The target is a eukaryotic alpha-galactosidase.

Target sequence: MYKYLFICVILITLNALDNGLGRKPPMGWNPWNKYGCNINEEIVRQTADALVKTGLAAAGYIYLNLDDCWQSARDPATKKIIADPVKFPSGIPSLVQYVHSRGLKFGLYSDAGMQTCEGKPGSLGYEEIDAQTYAEWDIDYLKYDNCHTDGTSPKVRYPPMSAALMKQTKKIYFSMCEWGLEKPWLWAPPIANSWRTTGDISDHWYSFIAILEEQANLAQYAGPGQWNDPDMLEVGNGGMKTHEYQAHFALWAILKAPLLIGCDITNMSQDTKKILMNPEVIAVNQDSLGIQATRVKKVLTSEVWAAQVADNGAGVVAVLFNQASLQESITIEFDKLGISGDQNVRDLINQVELGVATVSYTTQVPARSVVMVKFRNARSEQ

Starting minibinder sequence: MTEKELKKLERKIEFKEMKEFVEELQKNHPGNSEKQRPFIRQVKKLFKKYREFFFKDDDDEEEL

Here is the predicted structure of the unmutated complex.
């Protein structure tokens, strides 16, 4: 028994990137889903101030990341990447200092190709100098995309940047964005803190559903320091209804996805704030066990996703998800959750106790909506 | 309309919406369609699975 437990712990730690980062999924903001290339220094400063002023930073959203289009050229003499002088006239180091002064972290973006997806200079062949530059600039996070390559496998192109980042005294969260090609969950854990599992999300119900479906068999590959990334949040971008965004957020939370806000946070509706700032849903994403949910039940368009949790009282969290356009009754049997006896049931979205259930829990779930509940033993001494 | 008829109508509407989404995704390929291609295949696979699952009872209606 002791020998096998020791071997399992060693194998898990030997498979994970050992940079001390991403012990929990990162939470933050990224401009791409809202702004694309229409990003600049002023938007970044205003977003940094808004992360603090709205309370989003206090809720845990501390990574302020850039995406594509911050670059202009590569210095022909030094080979260092140059920020766009029109979009970022004060330069990246000055902007990093500003963001850090707000108690936040700052991320950048590059590409494992000759160019980024928007045609800016990529890092292929420049991994050492780019990693050194990011560390000198005090960058906390790197998103690394997969456009305009030399045609070699991502298994060849991604490790050199990981190795270059690991040489730096400053450790940088490494987020692979190679779109799930060649099943990164099998080879990325020793070189990255997270990896995209699919192509890009769009602000559309069926985009989110298709991405969710791809997560169903990936939970075994996720844990502290190594996360499946189903792409960033669309909450608040206007292409879905409030209850659809609530479903999106709850499912991303229980999946232990990185939670990167993709909307304009300087002018959020109250509904958007309520979704993004729900401390009980966030606590599921940030749970210390780092267990990604599995789909434990599927009947037609009704699904149940569940994960064990430890924080705020040990138990099992379940998301009862109705994908249909009509209200449905959804039942989750406790034996499918590995629990038994009387269970206290708490609604994490509405933050209320629902009473005691035995054997199973049944509720009505509105169209394209979720009910997110936590089960705890009613008579447990802890 | 009966409960069975309402659910069948719902399935047809969802099926049409999924089909329109796939068509729009294919039509609006970005310059780098390579990252969209695996996703489009997975959406089509999900679409086919749901169609087969939702409409397996159609034979009963044909017999009436």
């Amino acid at each position: 028994m002791y020998k096998y437990l020791f071997i399992c712990v060693i194998l898990i730690t030997l498979n994970a990137l050992d940079n001390g980062l991403g012990r929990k999924p990162p939470m933050g903001w990224n401009p791409w889903n809202k702004y694309g290339c229409n990003i600049n220094e002023e938007i970044v400063r205003q977003t940094a101030d808004a992360l603090v002023k709205t309370g989003l930073a206090a809720a845990g959203y501390i990574y302020l990341n850039l995406d594509d289009c911050w670059q202009s050229a590569r210095d022909p003499a030094t080979k260092k990447i140059i920020a766009d002088p029109v979009k970022f006239p004060s330069g990246i180091p000055s902007l990093v200092q500003y963001v850090h002064s707000r108690g936040l972290k700052f991320g950048l973006y590059s590409d494992a190709g000759m160019q980024t997806c928007e045609g800016k200079p990529g890092s292929l062949g420049y991994e050492e100098i780019d990693a050194q530059t990011y560390a000198e600039w005090d960058i906390d996070y790197l998103k690394y995309d997969n456009c305009h390559t030399d045609g070699t496998s991502p298994k060849v192109r991604y490790p050199p940047m990981s190795a270059a980042l690991m040489k730096q005294t400053k450790k940088i969260y490494f987020s692979m964005c190679e779109w799930g090609l060649e099943k990164p969950w099998l080879w990325a854990p020793p070189i990255a803190n997270s990896w995209r599992t699919t192509g890009d999300i769009s602000d559309h119900w069926y985009s989110f559903i298709a991405i969710l479906e791809e997560q169903a068999n990936l939970a075994q590959y996720a844990g502290p320091g190594q996360w499946n990334d189903p792409d960033m949040l669309e909450v608040g971008n206007g292409g879905m209804k409030t209850h659809e965004y609530q479903a999106h957020f709850a499912l991303w939370a229980i999946l232990k996805a990185p939670l990167l806000i993709g909307c304009d946070i300087t002018n959020m509706s109250q509904d958007t704030k309520k979704i993004l700032m729900n401390p009980e849903v966030i606590a599921v994403n940030q749970d210390s066990l780092g267990i990604q949910a599995t789909r434990v039940k599927k009947v037609l368009t009704s699904e149940v996703w569940a994960a064990q949790v430890a924080d705020n009282g040990a138990g099992v969290v379940a998301v009862l998800f109705n994908q249909a356009s009509l209200q449905e009754s959804i039942t989750i049997e406790f034996d499918k959750l590995g629990i038994s006896g009387d269970q206290n049931v708490r609604d994490l979205i509405n933050q209320v106790e629902l009473g005691v259930a035995t054997v199973s829990y049944t509720t009505q779930v509105p169209a394209r909506s979720v009910v997110m509940v936590k089960f705890r033993n009613a008579r447990s001494e802890q | 309309m009966t409960e069975k008829e309402l659910k069948k109508l719902e399935r047809k509407i969802e099926f049409k919406e999924m089909k329109e989404f796939v068509e729009e995704l294919q039509k609006n390929h970005p310059g780098n369609s390579e990252k969209q291609r695996p996703f489009i295949r997975q959406v089509k696979k999900l679409f086919k699975k749901y169609r087969e699952f939702f409409f397996k009872d159609d034979d009963d209606e044909e017999e009436l």

All structures and binding outcomes here are computational predictions, and none has been measured.

Problem: How does the replacement F21G, in the binder's first helix, compare with the starting design?

Solution: The variant ranks lower. F21 rests against target H204, Y206 and S207, whereas with glycine the binder cannot be placed reliably. Losing the ring probably empties this patch, and glycine may also loosen the helix.

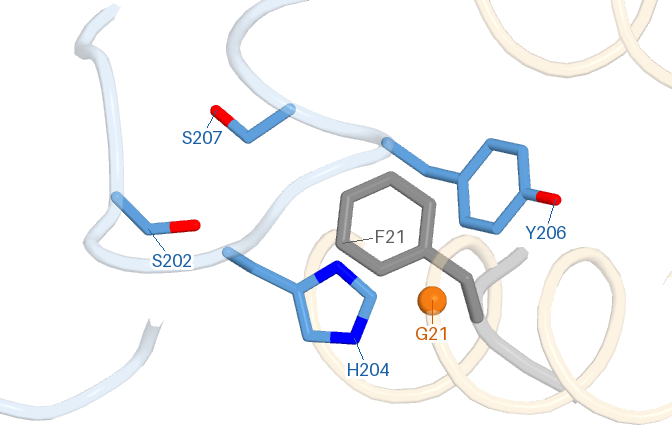
F21G beside target S202, H204, Y206 and S207, with the old side chain gray, the new one orange and target residues blue. In every panel, a dashed line is a polar contact in that particular model; only those that persist from model to model count as bonds in the text.

Problem: What does E10Q do in the same helix?

Solution: It is predicted to be neutral and is not kept. E10 hydrogen-bonds to the backbone of target S325 and contacts S325 and L326, close to the like charge of target E328. Glutamine removes that charge, keeps both contacts and still hydrogen-bonds to S325, so the acid seems dispensable.

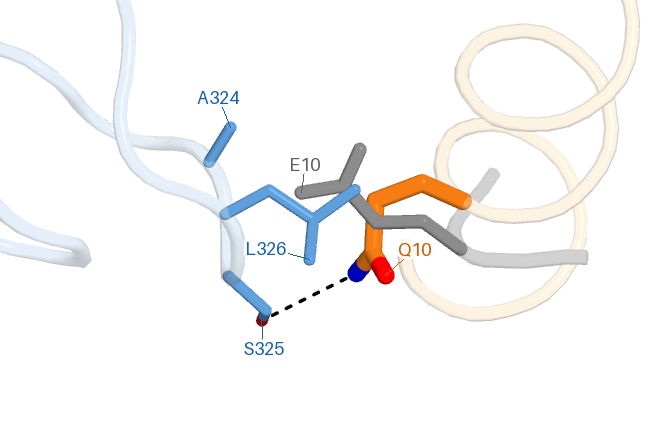
E10Q with target A324, S325 and L326.

Problem: Can leucine stand in for phenylalanine, in F21L?

Solution: This variant ranks lower, with no dependable binding arrangement. Since both leucine and glycine fall short, the patch at target H204, Y206 and S207 appears to need a broad aromatic face beyond mere hydrophobicity.

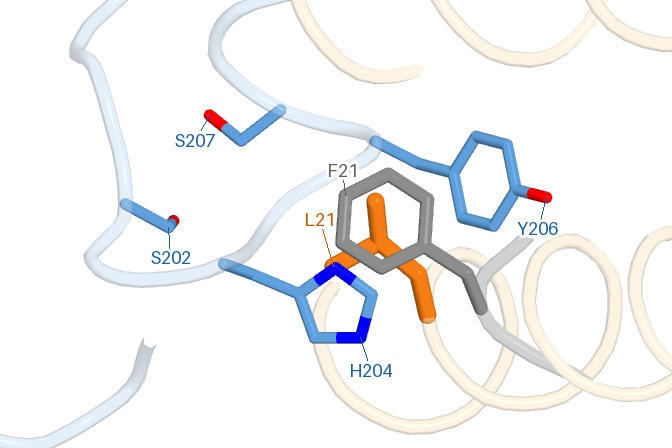
F21L near target S202, H204, Y206 and S207.

Problem: How does the first helix respond to E10P?

Solution: Proline is predicted to be deleterious, and the docking becomes uncertain. Unlike glutamine, it cannot hydrogen-bond to target S325 through its side chain. It also lacks the backbone NH a helix relies on, so distortion is a likely contributor.

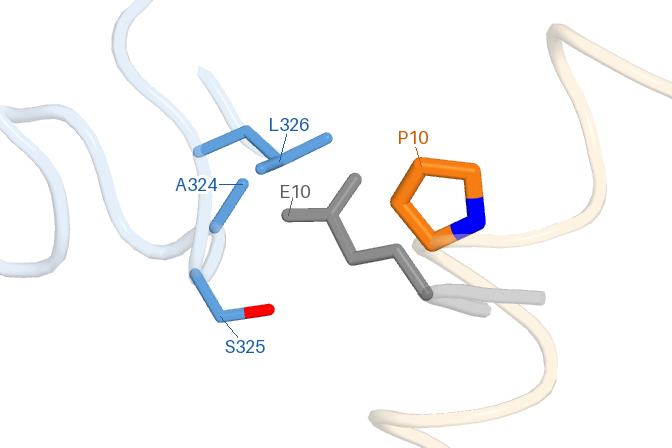
E10P alongside target A324, S325 and L326.

Problem: What follows from adding a hydroxyl in the binder's second helix, with F53Y?

Solution: The variant ranks higher and becomes the incumbent. F53 contacts only target L300, while tyrosine also reaches T301 and A324. Binder F54 gives up T301, and binder K7 gains target L326. No hydrogen bond appears for the hydroxyl, so wider packing is the likelier explanation.

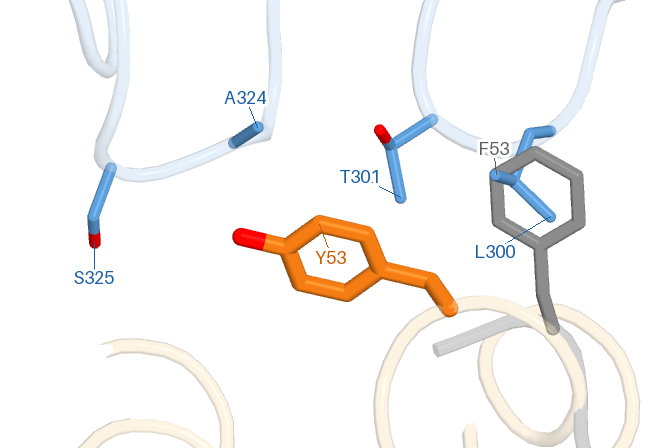
F53Y with target L300, T301, A324 and S325, the old binder overlaid on the new pose.

Problem: With Y53 in place, how does the first-helix charge reversal E14K fare?

Solution: It ranks far lower. E14 lies against target S325 and hydrogen-bonds to both its backbone and its side chain, while the lysine variant has no reliable placement. Lysine cannot accept those bonds and may be repelled by nearby target R368.

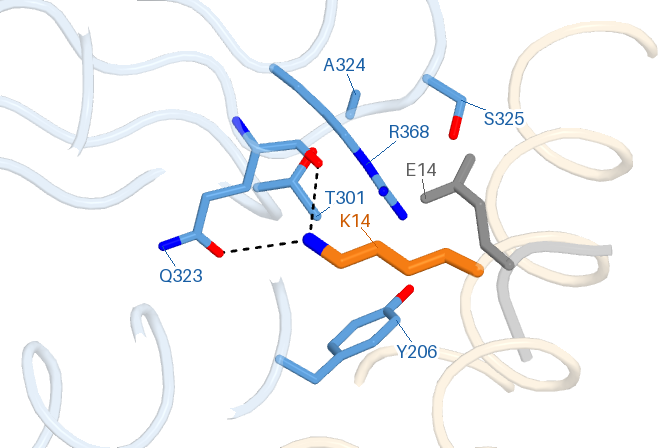
E14K among target Y206, T301, Q323, A324, S325 and R368.

Problem: What about E14D, which keeps the charge on a shorter side chain?

Solution: Aspartate is predicted to be deleterious. It loses the bonds to target S325 and only grazes Y206 and R368. The binder moves, bringing its K12 to target A324, S325 and E328, while binder Y50 and Y53 leave target T301. Reach evidently matters as well as charge.

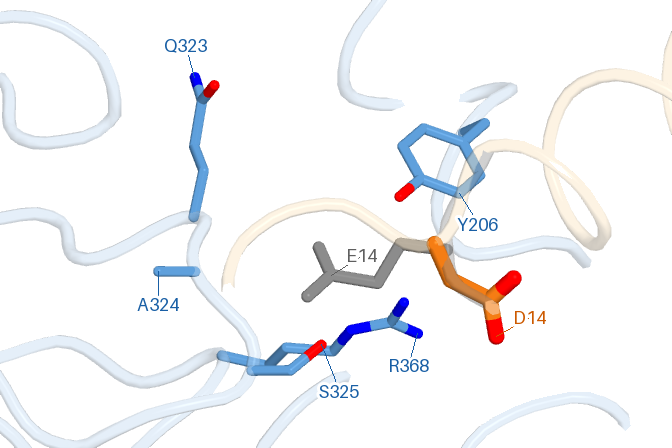
E14D with target Y206, Q323, A324, S325 and R368.

Problem: How does Y50D, in the second helix, compare with the incumbent?

Solution: The variant ranks lower. Y50 nestles among target Y206, I209, T301 and Q323 and hydrogen-bonds to Q323, but aspartate makes no lasting contact. New polar contacts from the binder's first helix apparently cannot make up for the missing ring.

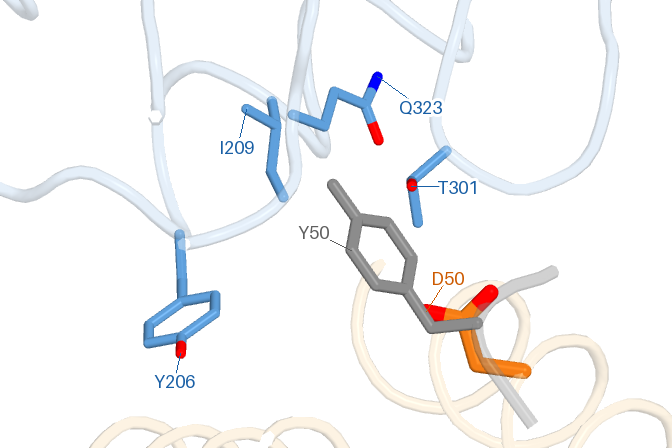
Y50D facing target Y206, I209, T301 and Q323.

Problem: What happens when that side chain is removed altogether, in Y50G?

Solution: The replacement is predicted to be strongly deleterious, leaving the binder's position unresolved. Glycine offers neither tyrosine's packing nor its bond to target Q323, and added helix flexibility may explain the steeper fall than with aspartate.

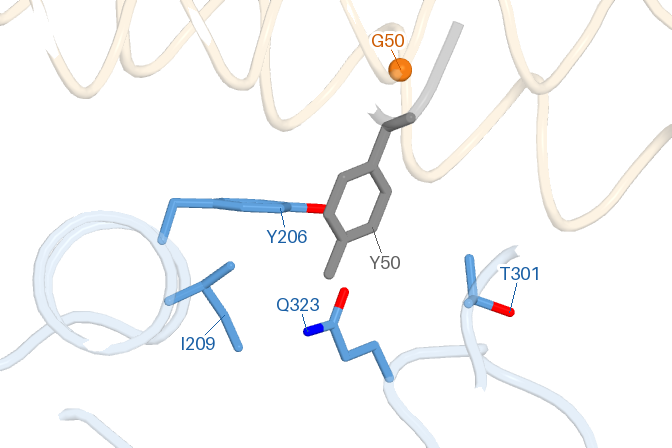
Y50G near target Y206, I209, T301 and Q323.

Problem: What is the effect of N32W, in the loop between the binder's helices?

Solution: The ranking is essentially unchanged, and the incumbent stays. Neither its asparagine nor the new tryptophan touches the target consistently, so the extra bulk presumably has nothing to grip.

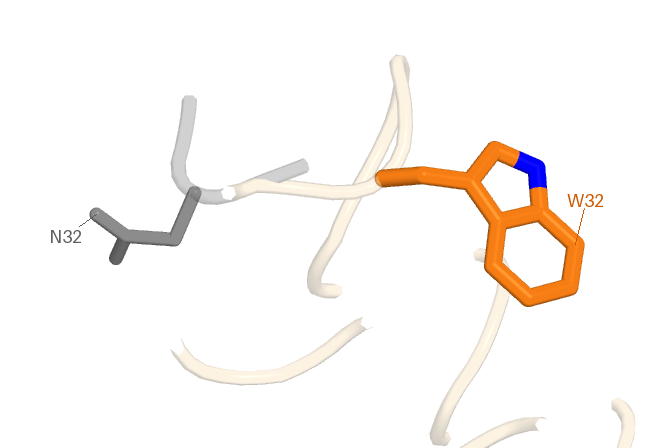
N32W, the old binder overlaid on the new pose, with no target residue close enough to draw.

Problem: Where does the second-helix replacement K45T rank?

Solution: Far higher, making this variant the incumbent. K45 forms a salt bridge with target E214, whereas threonine hydrogen-bonds to E214 and sits against E213. Binder P38 gains target W179 and G199, and binder R41 gains E214, although binder F39 and Q42 lose target I211 and E214, respectively. The shorter side chain may let the helix settle more snugly.

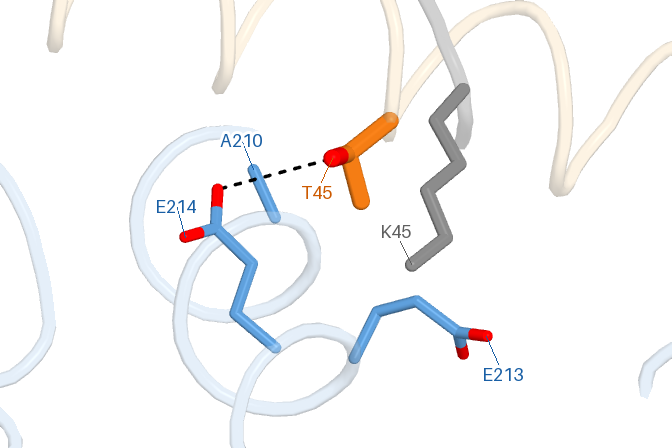
K45T with target A210, E213 and E214.

Problem: Building on Y53 and T45, what does E3Y do near the start of the first helix?

Solution: It is predicted to be beneficial and joins the incumbent. E3 has no persistent target contact, and tyrosine merely brushes target L326, Q327 and E328. Such light contact explains little, though removing an acid near E328 may help.

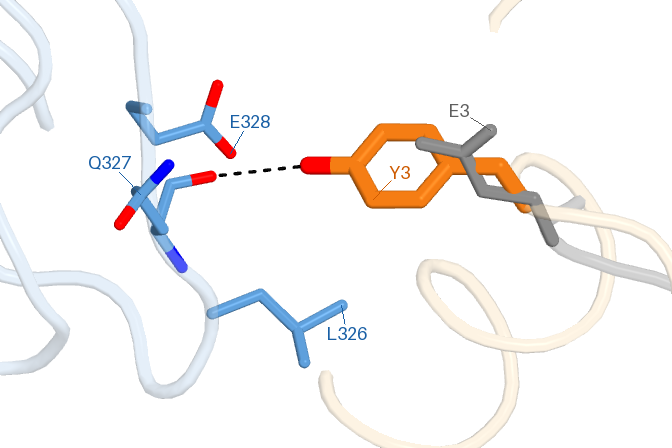
E3Y beside target L326, Q327 and E328.

Problem: How does the hydrophobic exchange M18I, in the first helix, turn out?

Solution: The variant ranks far lower. Both residues contact target Y206, so that contact alone does not explain the drop. Binder L6 and E10 lose target L326, and binder E14 loses its backbone hydrogen bond to Y206, despite new polar contacts with target S325 and E328. Branched isoleucine may seat the helix less well than flexible methionine.

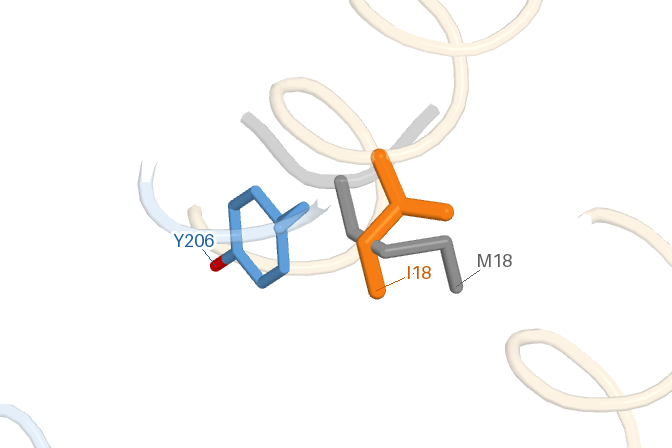
M18I next to target Y206.

Problem: What does K56V do in the loop after the second helix?

Solution: Valine is predicted to be deleterious. It loses only lysine's faint touch on target L300, too little to account for the result. Farther away, binder L6, K7 and E10 all leave target L326 as other contacts form, hinting at an indirect effect.

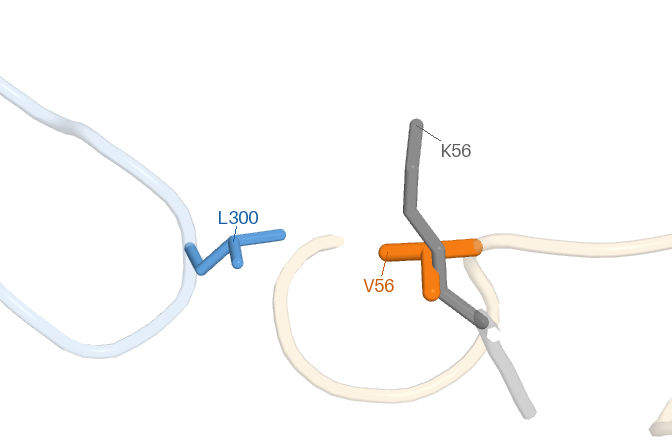
K56V near target L300.

Problem: How is a larger side chain received in the second helix, with L46Y?

Solution: This variant ranks far lower. L46 fits against target Y206 and A210, but tyrosine yields no trustworthy model of the complex. The ring is probably too large for that space.

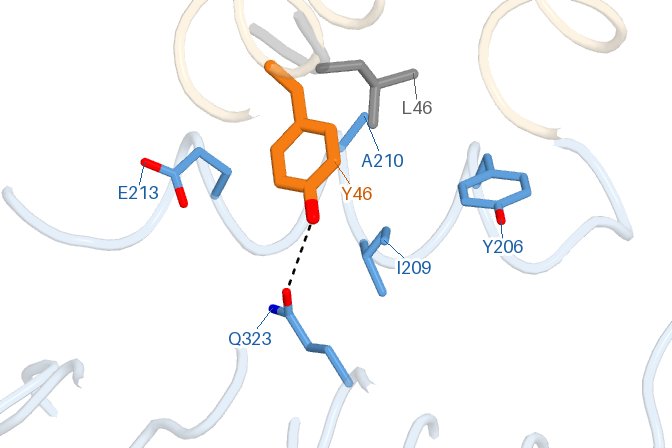
L46Y among target Y206, I209, A210, E213 and Q323.

Problem: How does E14D fare now that the incumbent also carries T45 and Y3?

Solution: It is predicted to be strongly deleterious. Aspartate again skims target Y206 and R368, losing glutamate's hydrogen bonds to S325 and the backbone bond to Y206. Binder K12 moves onto target A324 and S325, while binder L6, K7 and E10 lose target L326. The shorter acid seems to unseat the first helix here too.

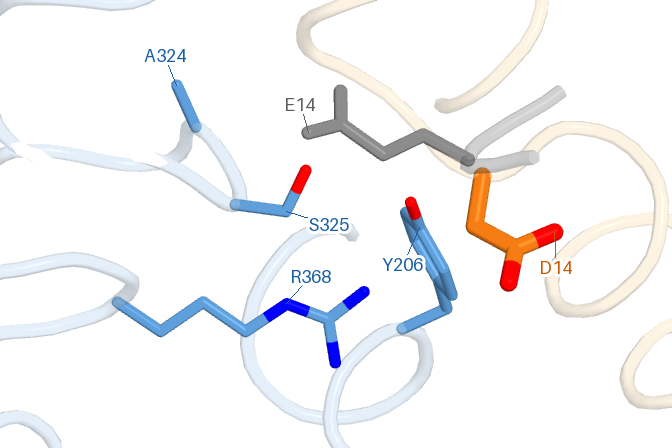
E14D with target Y206, A324, S325 and R368.

The best design overall carries E3Y, K45T and F53Y. It ranks far higher than the start, and its interface is predicted with confidence.

Final sequence: MTYKELKKLERKIEFKEMKEFVEELQKNHPGNSEKQRPFIRQVKTLFKKYREYFFKDDDDEEEL

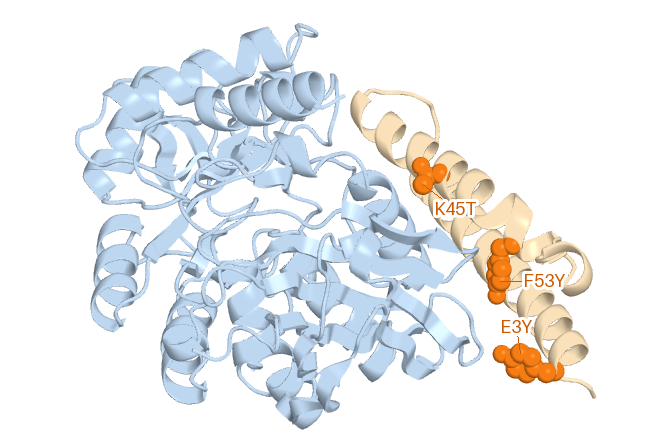
The final complex, target pale blue and binder pale orange, with side chains that differ from the start as orange spheres.

The predictions favor a binder that surrounds target Y206 with well-fitted side chains: aromatic F21, flexible M18, medium-sized L46 and Y50, which also hydrogen-bonds to target Q323. Binder position 14 calls for glutamate, long enough to bond to target S325, while position 10 accepts glutamate or glutamine. The modelled interface also has binder L6 and K7 against target L326, and salt bridges from binder E17 to target R368, R41 to E214, and K49 to E213 and E303.

Small, polar threonine is favored at binder position 45, beside target E213 and E214, as is tyrosine at 53, by target T301, and at the peripheral position 3. The predictions argue against shrinking binder F21 or Y50, shortening E14 or reversing its charge, enlarging L46, and placing proline at 10, isoleucine at 18 or valine at 56.